Designing a minibinder against ketosteroid isomerase

The starting design is a helical minibinder of 90 residues that rests its second and third helices against ketosteroid isomerase from Niastella yeongjuensis. All structures and binding outcomes described here are computed, not measured.

Target sequence: MLKNQALIKLAYVAFNARNIDAILEVMHPEVKWPMAWGGGYANGHDEVRDYWEKQWKELDPHVTPVGFRERENGTLEVEVAQLVKDLAGNILFDGKVFHVYVINDGLLQRMEIEQ

Starting binder sequence: MTEKEKLEKDAKELAELLKELKKLKKINPEFKTYYNNVRSAGKQAEDLVKKILKENSDGSVDEKTLKKFKTAREALRFLKRKIREVLKKQ

A model of the two together, with the target as the first chain:
Amino acid sequence: MLKNQALIKLAYVAFNARNIDAILEVMHPEVKWPMAWGGGYANGHDEVRDYWEKQWKELDPHVTPVGFRERENGTLEVEVAQLVKDLAGNILFDGKVFHVYVINDGLLQRMEIEQ
Amino acid sequence: MTEKEKLEKDAKELAELLKELKKLKKINPEFKTYYNNVRSAGKQAEDLVKKILKENSDGSVDEKTLKKFKTAREALRFLKRKIREVLKKQ
Repeated sequence: MLKNQALIKLAYVAFNARNIDAILEVMHPEVKWPMAWGGGYANGHDEVRDYWEKQWKELDPHVTPVGFRERENGTLEVEVAQLVKDLAGNILFDGKVFHVYVINDGLLQRMEIEQ
Repeated sequence: MTEKEKLEKDAKELAELLKELKKLKKINPEFKTYYNNVRSAGKQAEDLVKKILKENSDGSVDEKTLKKFKTAREALRFLKRKIREVLKKQ
């Protein structure tokens, strides 16, 4: 429970620092990650890396966890303050979203984004 | 066209795309997050452009104002492309 929260916090710190290698270290090899600005999912480390490298050529996202809740089905819900700018500094999104994680073997295996 | 007129044209096109986006009754579940993101960003960009145009309605053309128009147009160009992509994938 607290171990899983720490894992997710590390992933967000690494994401905000653009440290892909650090993020992938906490992701399951069979990770399924939503492509929030392209549709569908990135599957596995190579696709996640490719998606984020392409995304960061157009977008400057920042994610801050502000709350954690374990759902009855065992998934971990994270309330996230998300700020997305374009590279010119225009705010494209400033709001709250929910990230819902499946964690297996101490690694982030799946995430879903909910409003 | 002036930079102001180019911005006004891009904003009109964005508004039309947002109307088309709102007409979608069923969203492919794999694209629901993308749809929500581009719809929300599109609305925020619309509000940004209205503010810029209102604040510069007297026709000022100094370098700061032209940069504001060009920078706003970058956001609109990005969003029009993304909204068109969402519409195409339905």

In the second helix, Glu30 makes a backbone hydrogen bond with target Gly40, Tyr34 lies along the target loop around Trp37, and Ser40 and Gln44 meet target Phe93. In the third, Phe78 touches target Trp37, Leu59 and Leu92, while Arg81 and Lys82 form salt bridges with target Glu58. Each candidate is made from, and compared with, the best design so far, called the parent.

1. What happens with leucine in place of Val38 and aspartate in place of Phe78? Prediction: The pair is computed to be strongly unfavorable. Both original side chains touch target Trp37, and the candidate has no reliable pose. Putting a charge into the greasy site of Phe78, near target Glu58, is a plausible cause, though the larger leucine may contribute.

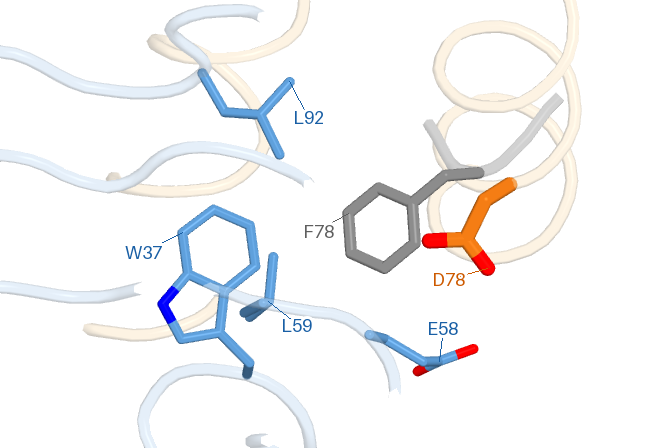
Aspartate in place of Phe78 by target Trp37, Glu58, Leu59 and Leu92, with the old side chain gray, the new one orange and target residues blue. Dashes in these pictures mark polar contacts in a single prediction; the discussion ignores those that don't recur across predictions.

2. How does phenylalanine in place of Tyr34 fare? Prediction: The modelled interaction gets stronger, and this candidate becomes the parent. The ring still lies against target Trp37, Gly38 and Gly39, though it loses target Ala36. The tyrosine hydroxyl has no hydrogen bond to the target, so removing it may spare the cost of burying a polar group.

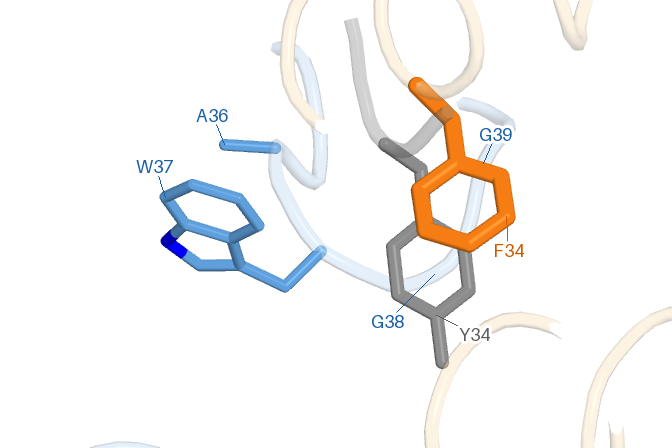
Phenylalanine in place of Tyr34, beside target Ala36 through Gly39.

3. What about leucine in place of Gln44, aspartate in place of Glu74, glutamate in place of Ala75 and lysine in place of Arg81? Prediction: Together they are computed to be very unfavorable. No dependable pose emerges. Leucine has no polar side chain to reproduce Gln44's hydrogen bond to the backbone of target Asp94, and glutamate brings charge where Ala75 touches target Leu92. Either could hurt.

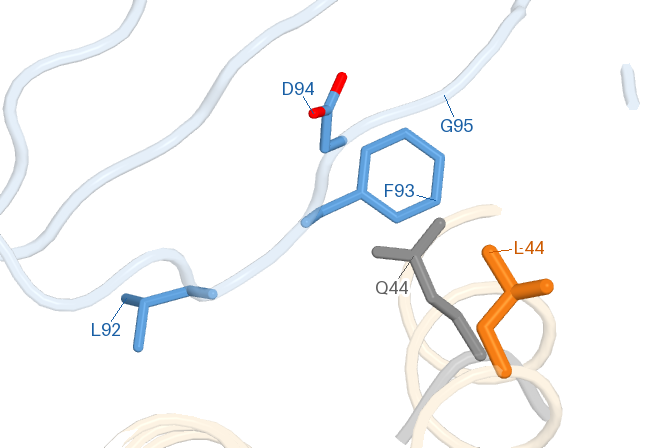
Leucine in place of Gln44, near target Leu92 through Gly95.

4. What follows from alanine in place of Glu30 and tyrosine in place of Phe78? Prediction: The modelled interaction gets much weaker. Ala30 keeps the backbone bond to target Gly40, and Tyr78 gains a hydrogen bond to target Glu58. However, both position 78 and Lys82 lose touch with target Trp37, which may cost more than the new bond returns.

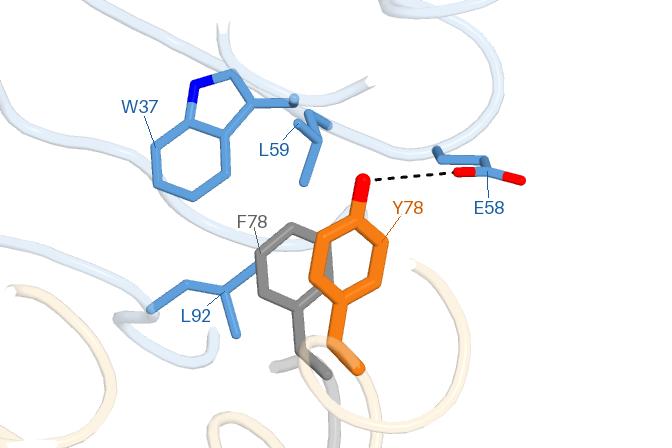
Tyrosine in place of Phe78, with target Trp37, Glu58, Leu59 and Leu92.

5. What does threonine in place of Gln44 do? Prediction: This single change is computed to be highly unfavorable. Glutamine lies against target Phe93 and Asp94 and hydrogen-bonds to the latter's backbone, whereas threonine makes no lasting contact. In this parent, the shorter side chain apparently cannot reach the strand.

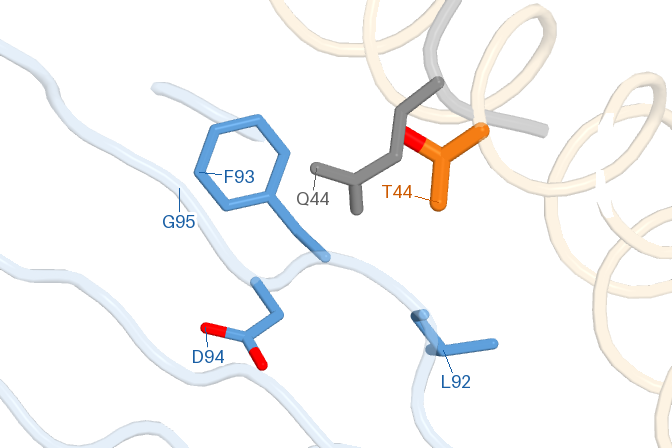
Threonine in place of Gln44, near target Phe93 and Asp94.

6. What comes of arginine in place of Glu30, valine in place of Thr33, serine in place of Asn37 and leucine in place of Phe78? Prediction: The modelled interaction weakens sharply. The binder finds no convincing placement. Serine may be too short for Asn37's hydrogen bond to the backbone of target Ala36, and leucine offers target Trp37 less surface, but the changes cannot be judged separately.

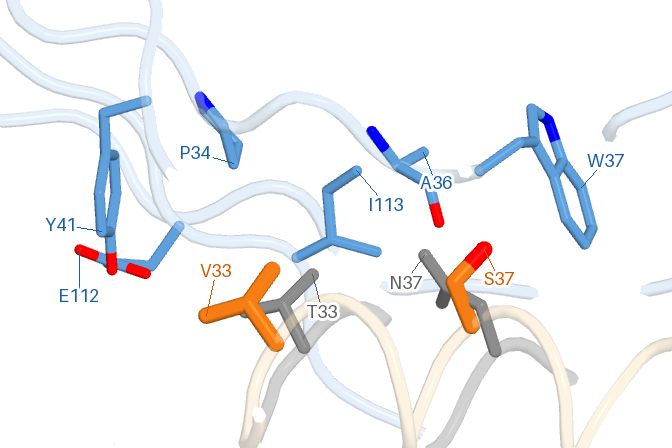
Serine in place of Asn37 and valine in place of Thr33, near target Ala36, Trp37 and Ile113.

7. What is the effect of arginine in place of Leu48 and serine in place of Thr71? Prediction: The pair is computed to be favorable, and both changes carry forward. In the parent, Leu48 has no persistent contact and Thr71 only grazes the target. Now Arg48 hydrogen-bonds to the backbone of target Ile91, and Ser71 to target Asn90. Polar partners seem to suit this loop, though either change could supply the gain.

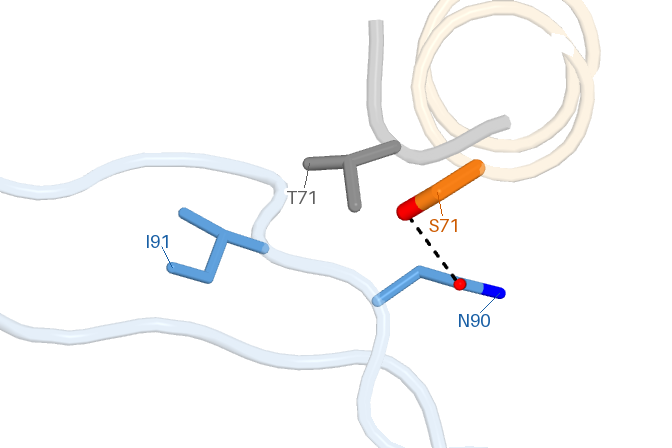
Serine in place of Thr71, beside target Asn90 and Ile91.

8. How about glycine in place of Glu30, glutamine in place of Thr33, phenylalanine in place of Asn37 and threonine in place of Gln44? Prediction: The set is computed to be strongly unfavorable. Its pose is unresolved. The parent hydrogen-bonds to target backbone from positions 30, 37 and 44, and all are altered at once. Glycine may also loosen the helix, and glutamine may crowd target Pro34 and Ala36.

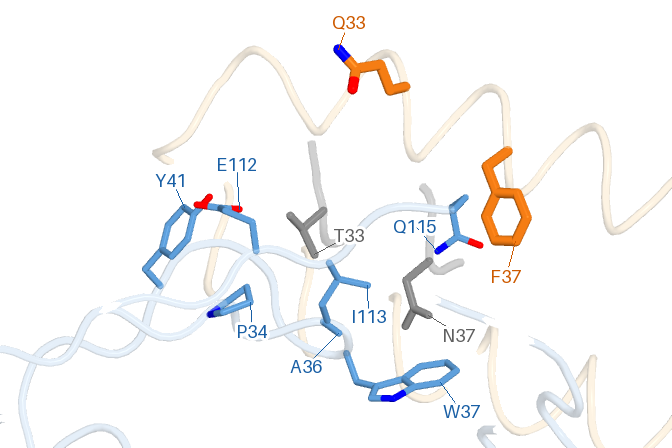
Glutamine in place of Thr33 and phenylalanine in place of Asn37, near target Pro34, Ala36 and Trp37.

9. What results from phenylalanine in place of Asn37, glycine in place of Ser40, threonine in place of Gln44 and valine in place of Phe78? Prediction: The modelled interaction gets stronger, and all four changes enter the parent. Phe37 trades a hydrogen bond for nonpolar contact with target Trp37, Val84 and Phe93. Val78 keeps target Trp37 and Leu92, while Ser40's bond to target Gln115 and Arg81's salt bridge disappear. Thr44, unfavorable alone in an earlier parent, now touches target Leu92 and Phe93 and bonds to the backbone of target Asp94. The smaller side chains may let the helices settle closer, but no single change can take the credit.

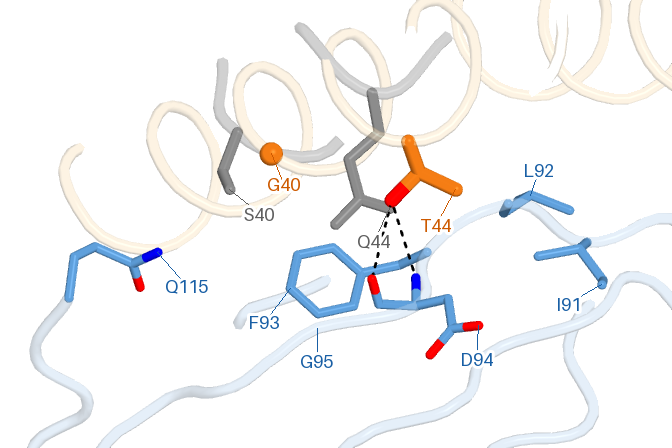
Threonine in place of Gln44 and glycine in place of Ser40, near target Phe93, Asp94 and Gln115.

10. What happens with lysine in place of Thr44? Prediction: The modelled interaction gets far weaker. Threonine fits against target Leu92 through Asp94, whereas lysine leaves no trustworthy pose. A long, charged side chain probably cannot match that close fit and backbone hydrogen bond.

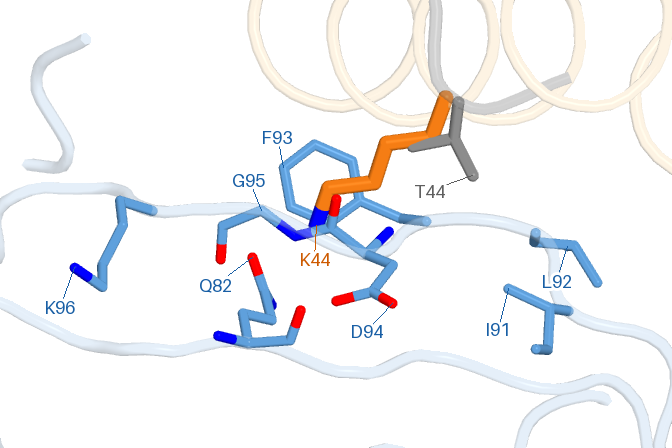
Lysine in place of Thr44, near target Leu92, Phe93 and Asp94.

11. How do valine in place of Glu30 and threonine in place of Ser71 fare? Prediction: They are computed to be very unfavorable. The binder shifts, losing the hydrogen bonds to target Gly40 and Asn90, and Thr44 leaves target Leu92 and Phe93. Both new side chains branch near the backbone, which may disturb these anchors at opposite ends of the interface.

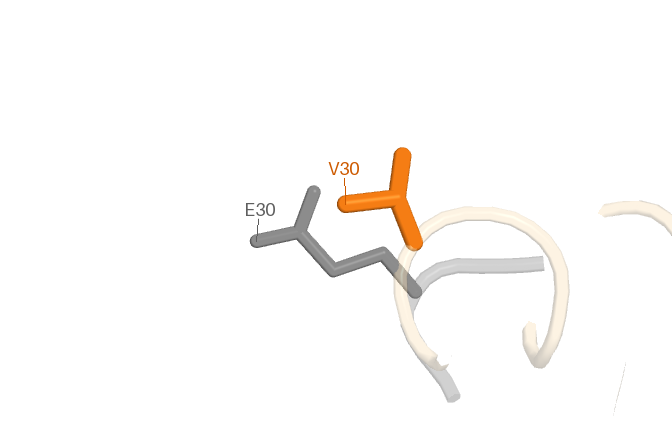
Valine in place of Glu30, with no target residue near enough to draw.

12. What about leucine in place of Phe31, tyrosine in place of Phe37, serine in place of Ala41 and valine in place of Leu76? Prediction: The modelled interaction weakens greatly. No clear pose remains. Leucine removes the flat ring lying on target Gly38 and Gly39, and positions 37 and 41 bring hydroxyls toward target Phe93, both plausible costs. Leu76 has no regular target contact to lose.

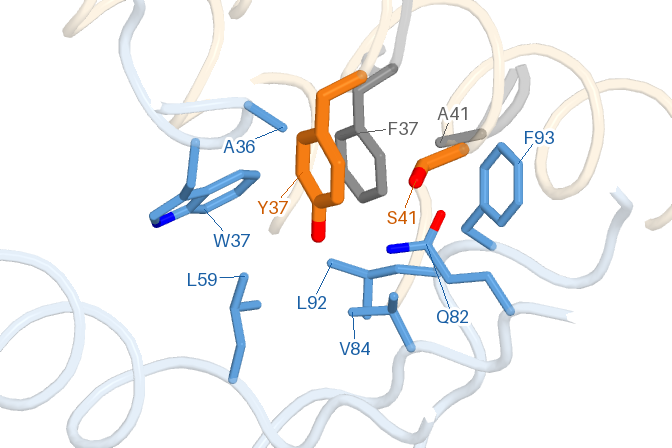
Tyrosine in place of Phe37 and serine in place of Ala41, near target Trp37, Val84 and Phe93.

13. What does methionine in place of Ala41 do? Prediction: The change is computed to be unfavorable. Alanine touches target Phe93, while methionine reaches target Trp37, Val84 and Leu92. Yet Phe37 loses target Phe93, and Thr44 loses its hydrogen bond to target Asp94. The extra bulk seems to displace useful neighbors.

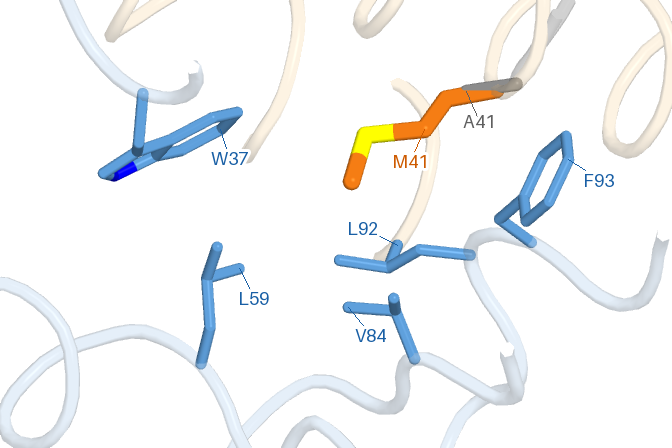
Methionine in place of Ala41, among target Trp37, Val84, Leu92 and Phe93.

14. What follows from glutamate in place of Phe31, leucine in place of Phe37, valine in place of Gly40 and asparagine in place of Lys82? Prediction: The combination is computed to be highly unfavorable. The binder cannot be placed with confidence. It gives up two rings at the interface and the charge that pairs with target Glu58, while adding bulk near target Phe93. Any of these could matter.

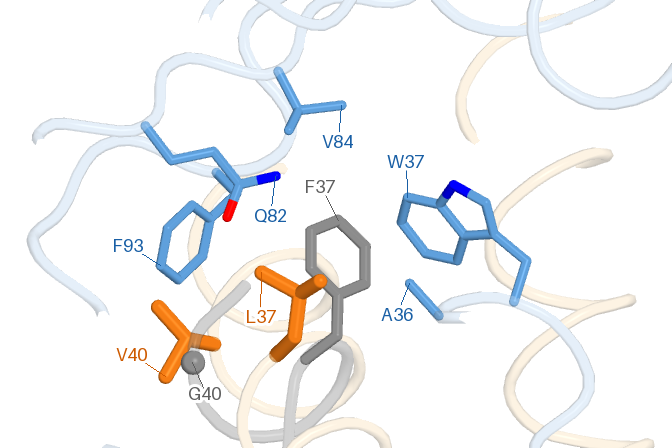
Leucine in place of Phe37 and valine in place of Gly40, near target Trp37, Val84 and Phe93.

15. What comes of serine in place of Phe31, leucine in place of Thr33, tyrosine in place of Phe34 and isoleucine in place of Gly40? Prediction: The modelled interaction gets much weaker. Without a settled pose, the cause is uncertain. Tyr34 reverses an earlier gain, serine leaves little to cover target Gly38 and Gly39, and the larger residues at 33 and 40 may crowd the target.

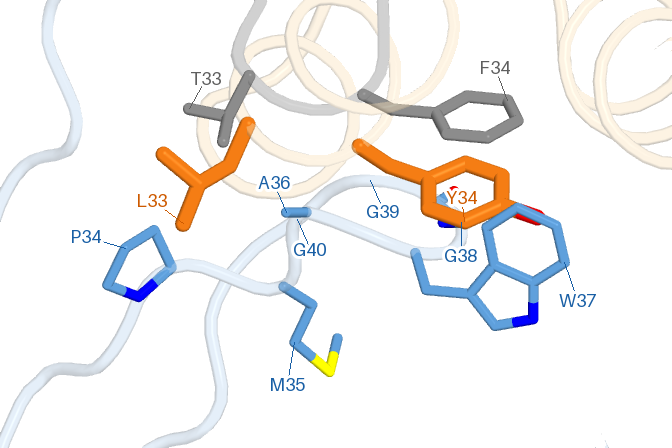
Leucine in place of Thr33 and tyrosine in place of Phe34, along target Pro34 through Gly40.

16. How about aspartate in place of Glu30, tyrosine in place of Phe37, asparagine in place of Arg39 and threonine in place of Lys82? Prediction: These are computed to be strongly unfavorable. Asp30 preserves its contacts, and Asn39 gives up only a glancing one. Tyr37 gains a hydrogen bond to target Gln82 but leaves target Val84. Thr82 loses the salt bridge to target Glu58 and only skims target Trp37. Those losses may outweigh the new bond.

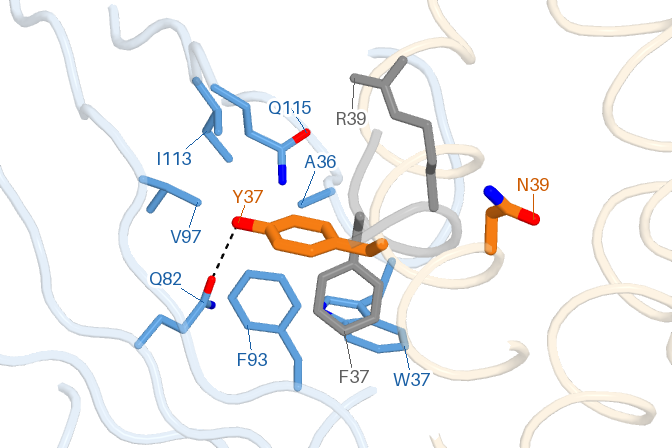
Tyrosine in place of Phe37 and asparagine in place of Arg39, near target Gln82, Phe93 and Gln115.

17. What is the effect of glutamate in place of Asp10? Prediction: The modelled interaction is essentially unchanged, and the parent stays. This first-helix position keeps its charge and makes no sustained target contact with either side chain.

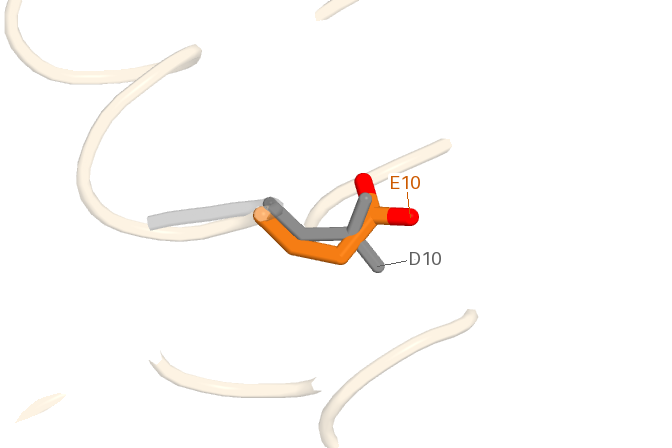
Glutamate in place of Asp10, with no target residue near enough to draw.

18. What results from leucine in place of Phe34, valine in place of Gly40, isoleucine in place of Val78 and isoleucine in place of Lys82? Prediction: The modelled interaction becomes far weaker. The binder moves to another surface, around target Leu10, Val13 and Ala22. Three residues that touch target Trp37 are replaced and the salt bridge is gone, which probably undermines the original site.

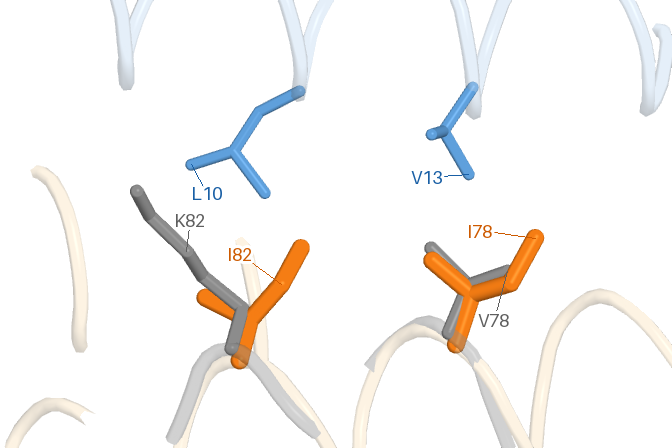
Isoleucine in place of both Lys82 and Val78, near target Leu10 and Val13.

19. How does serine in place of Thr33 fare? Prediction: The change is computed to be about neutral, so threonine stays. Serine keeps target Ala36 but loses target Ile113, suggesting that the contact afforded by the methyl group adds little.

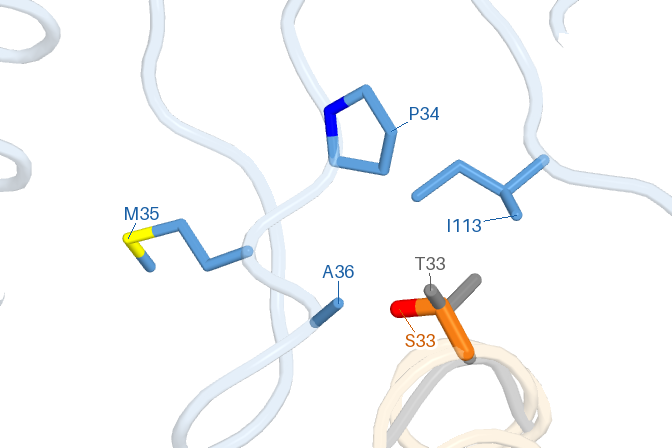
Serine in place of Thr33, near target Ala36 and Ile113.

The best design overall is candidate 9, whose modelled interaction is far stronger than the starting design's and whose interface is confidently predicted. It carries Phe34, Phe37, Gly40, Thr44, Arg48, Ser71 and Val78.

Final binder sequence: MTEKEKLEKDAKELAELLKELKKLKKINPEFKTFYNFVRGAGKTAEDRVKKILKENSDGSVDEKTLKKFKSAREALRVLKRKIREVLKKQ

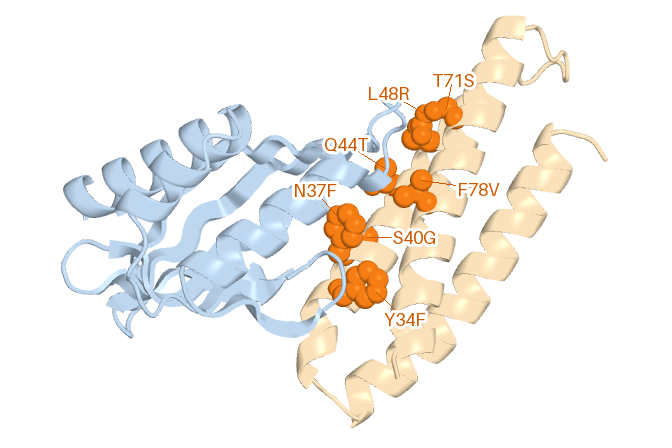
The final complex, with the target pale blue, the binder pale orange and side chains that differ from the start as orange spheres.

For this target, the predictions favor nonpolar cover around its Trp37, Leu92 and Phe93. Binder phenylalanines at 31 and 34 lie on the target's glycine-rich stretch, Phe37 bridges target Trp37 and Phe93, and Val78 meets target Trp37 and Leu92. Small residues at 40 and 41 appear to leave room for this fit. Around that center, the favored design hydrogen-bonds from the backbone of Glu30 to target Gly40, from Thr44 to target Asp94, from Arg48 to target Ile91 and from Ser71 to target Asn90, while Lys82 supplies a positive charge for target Glu58.

The predictions disfavor tyrosine at 34, methionine at 41 and lysine at 44, each tested alone. Evidence from combined changes also cautions against bulk at 40, tyrosine at 37 or 78, and loss of Phe31 or Lys82. Threonine at 44 is favored only in the right surroundings, so each side chain is best judged together with its neighbors.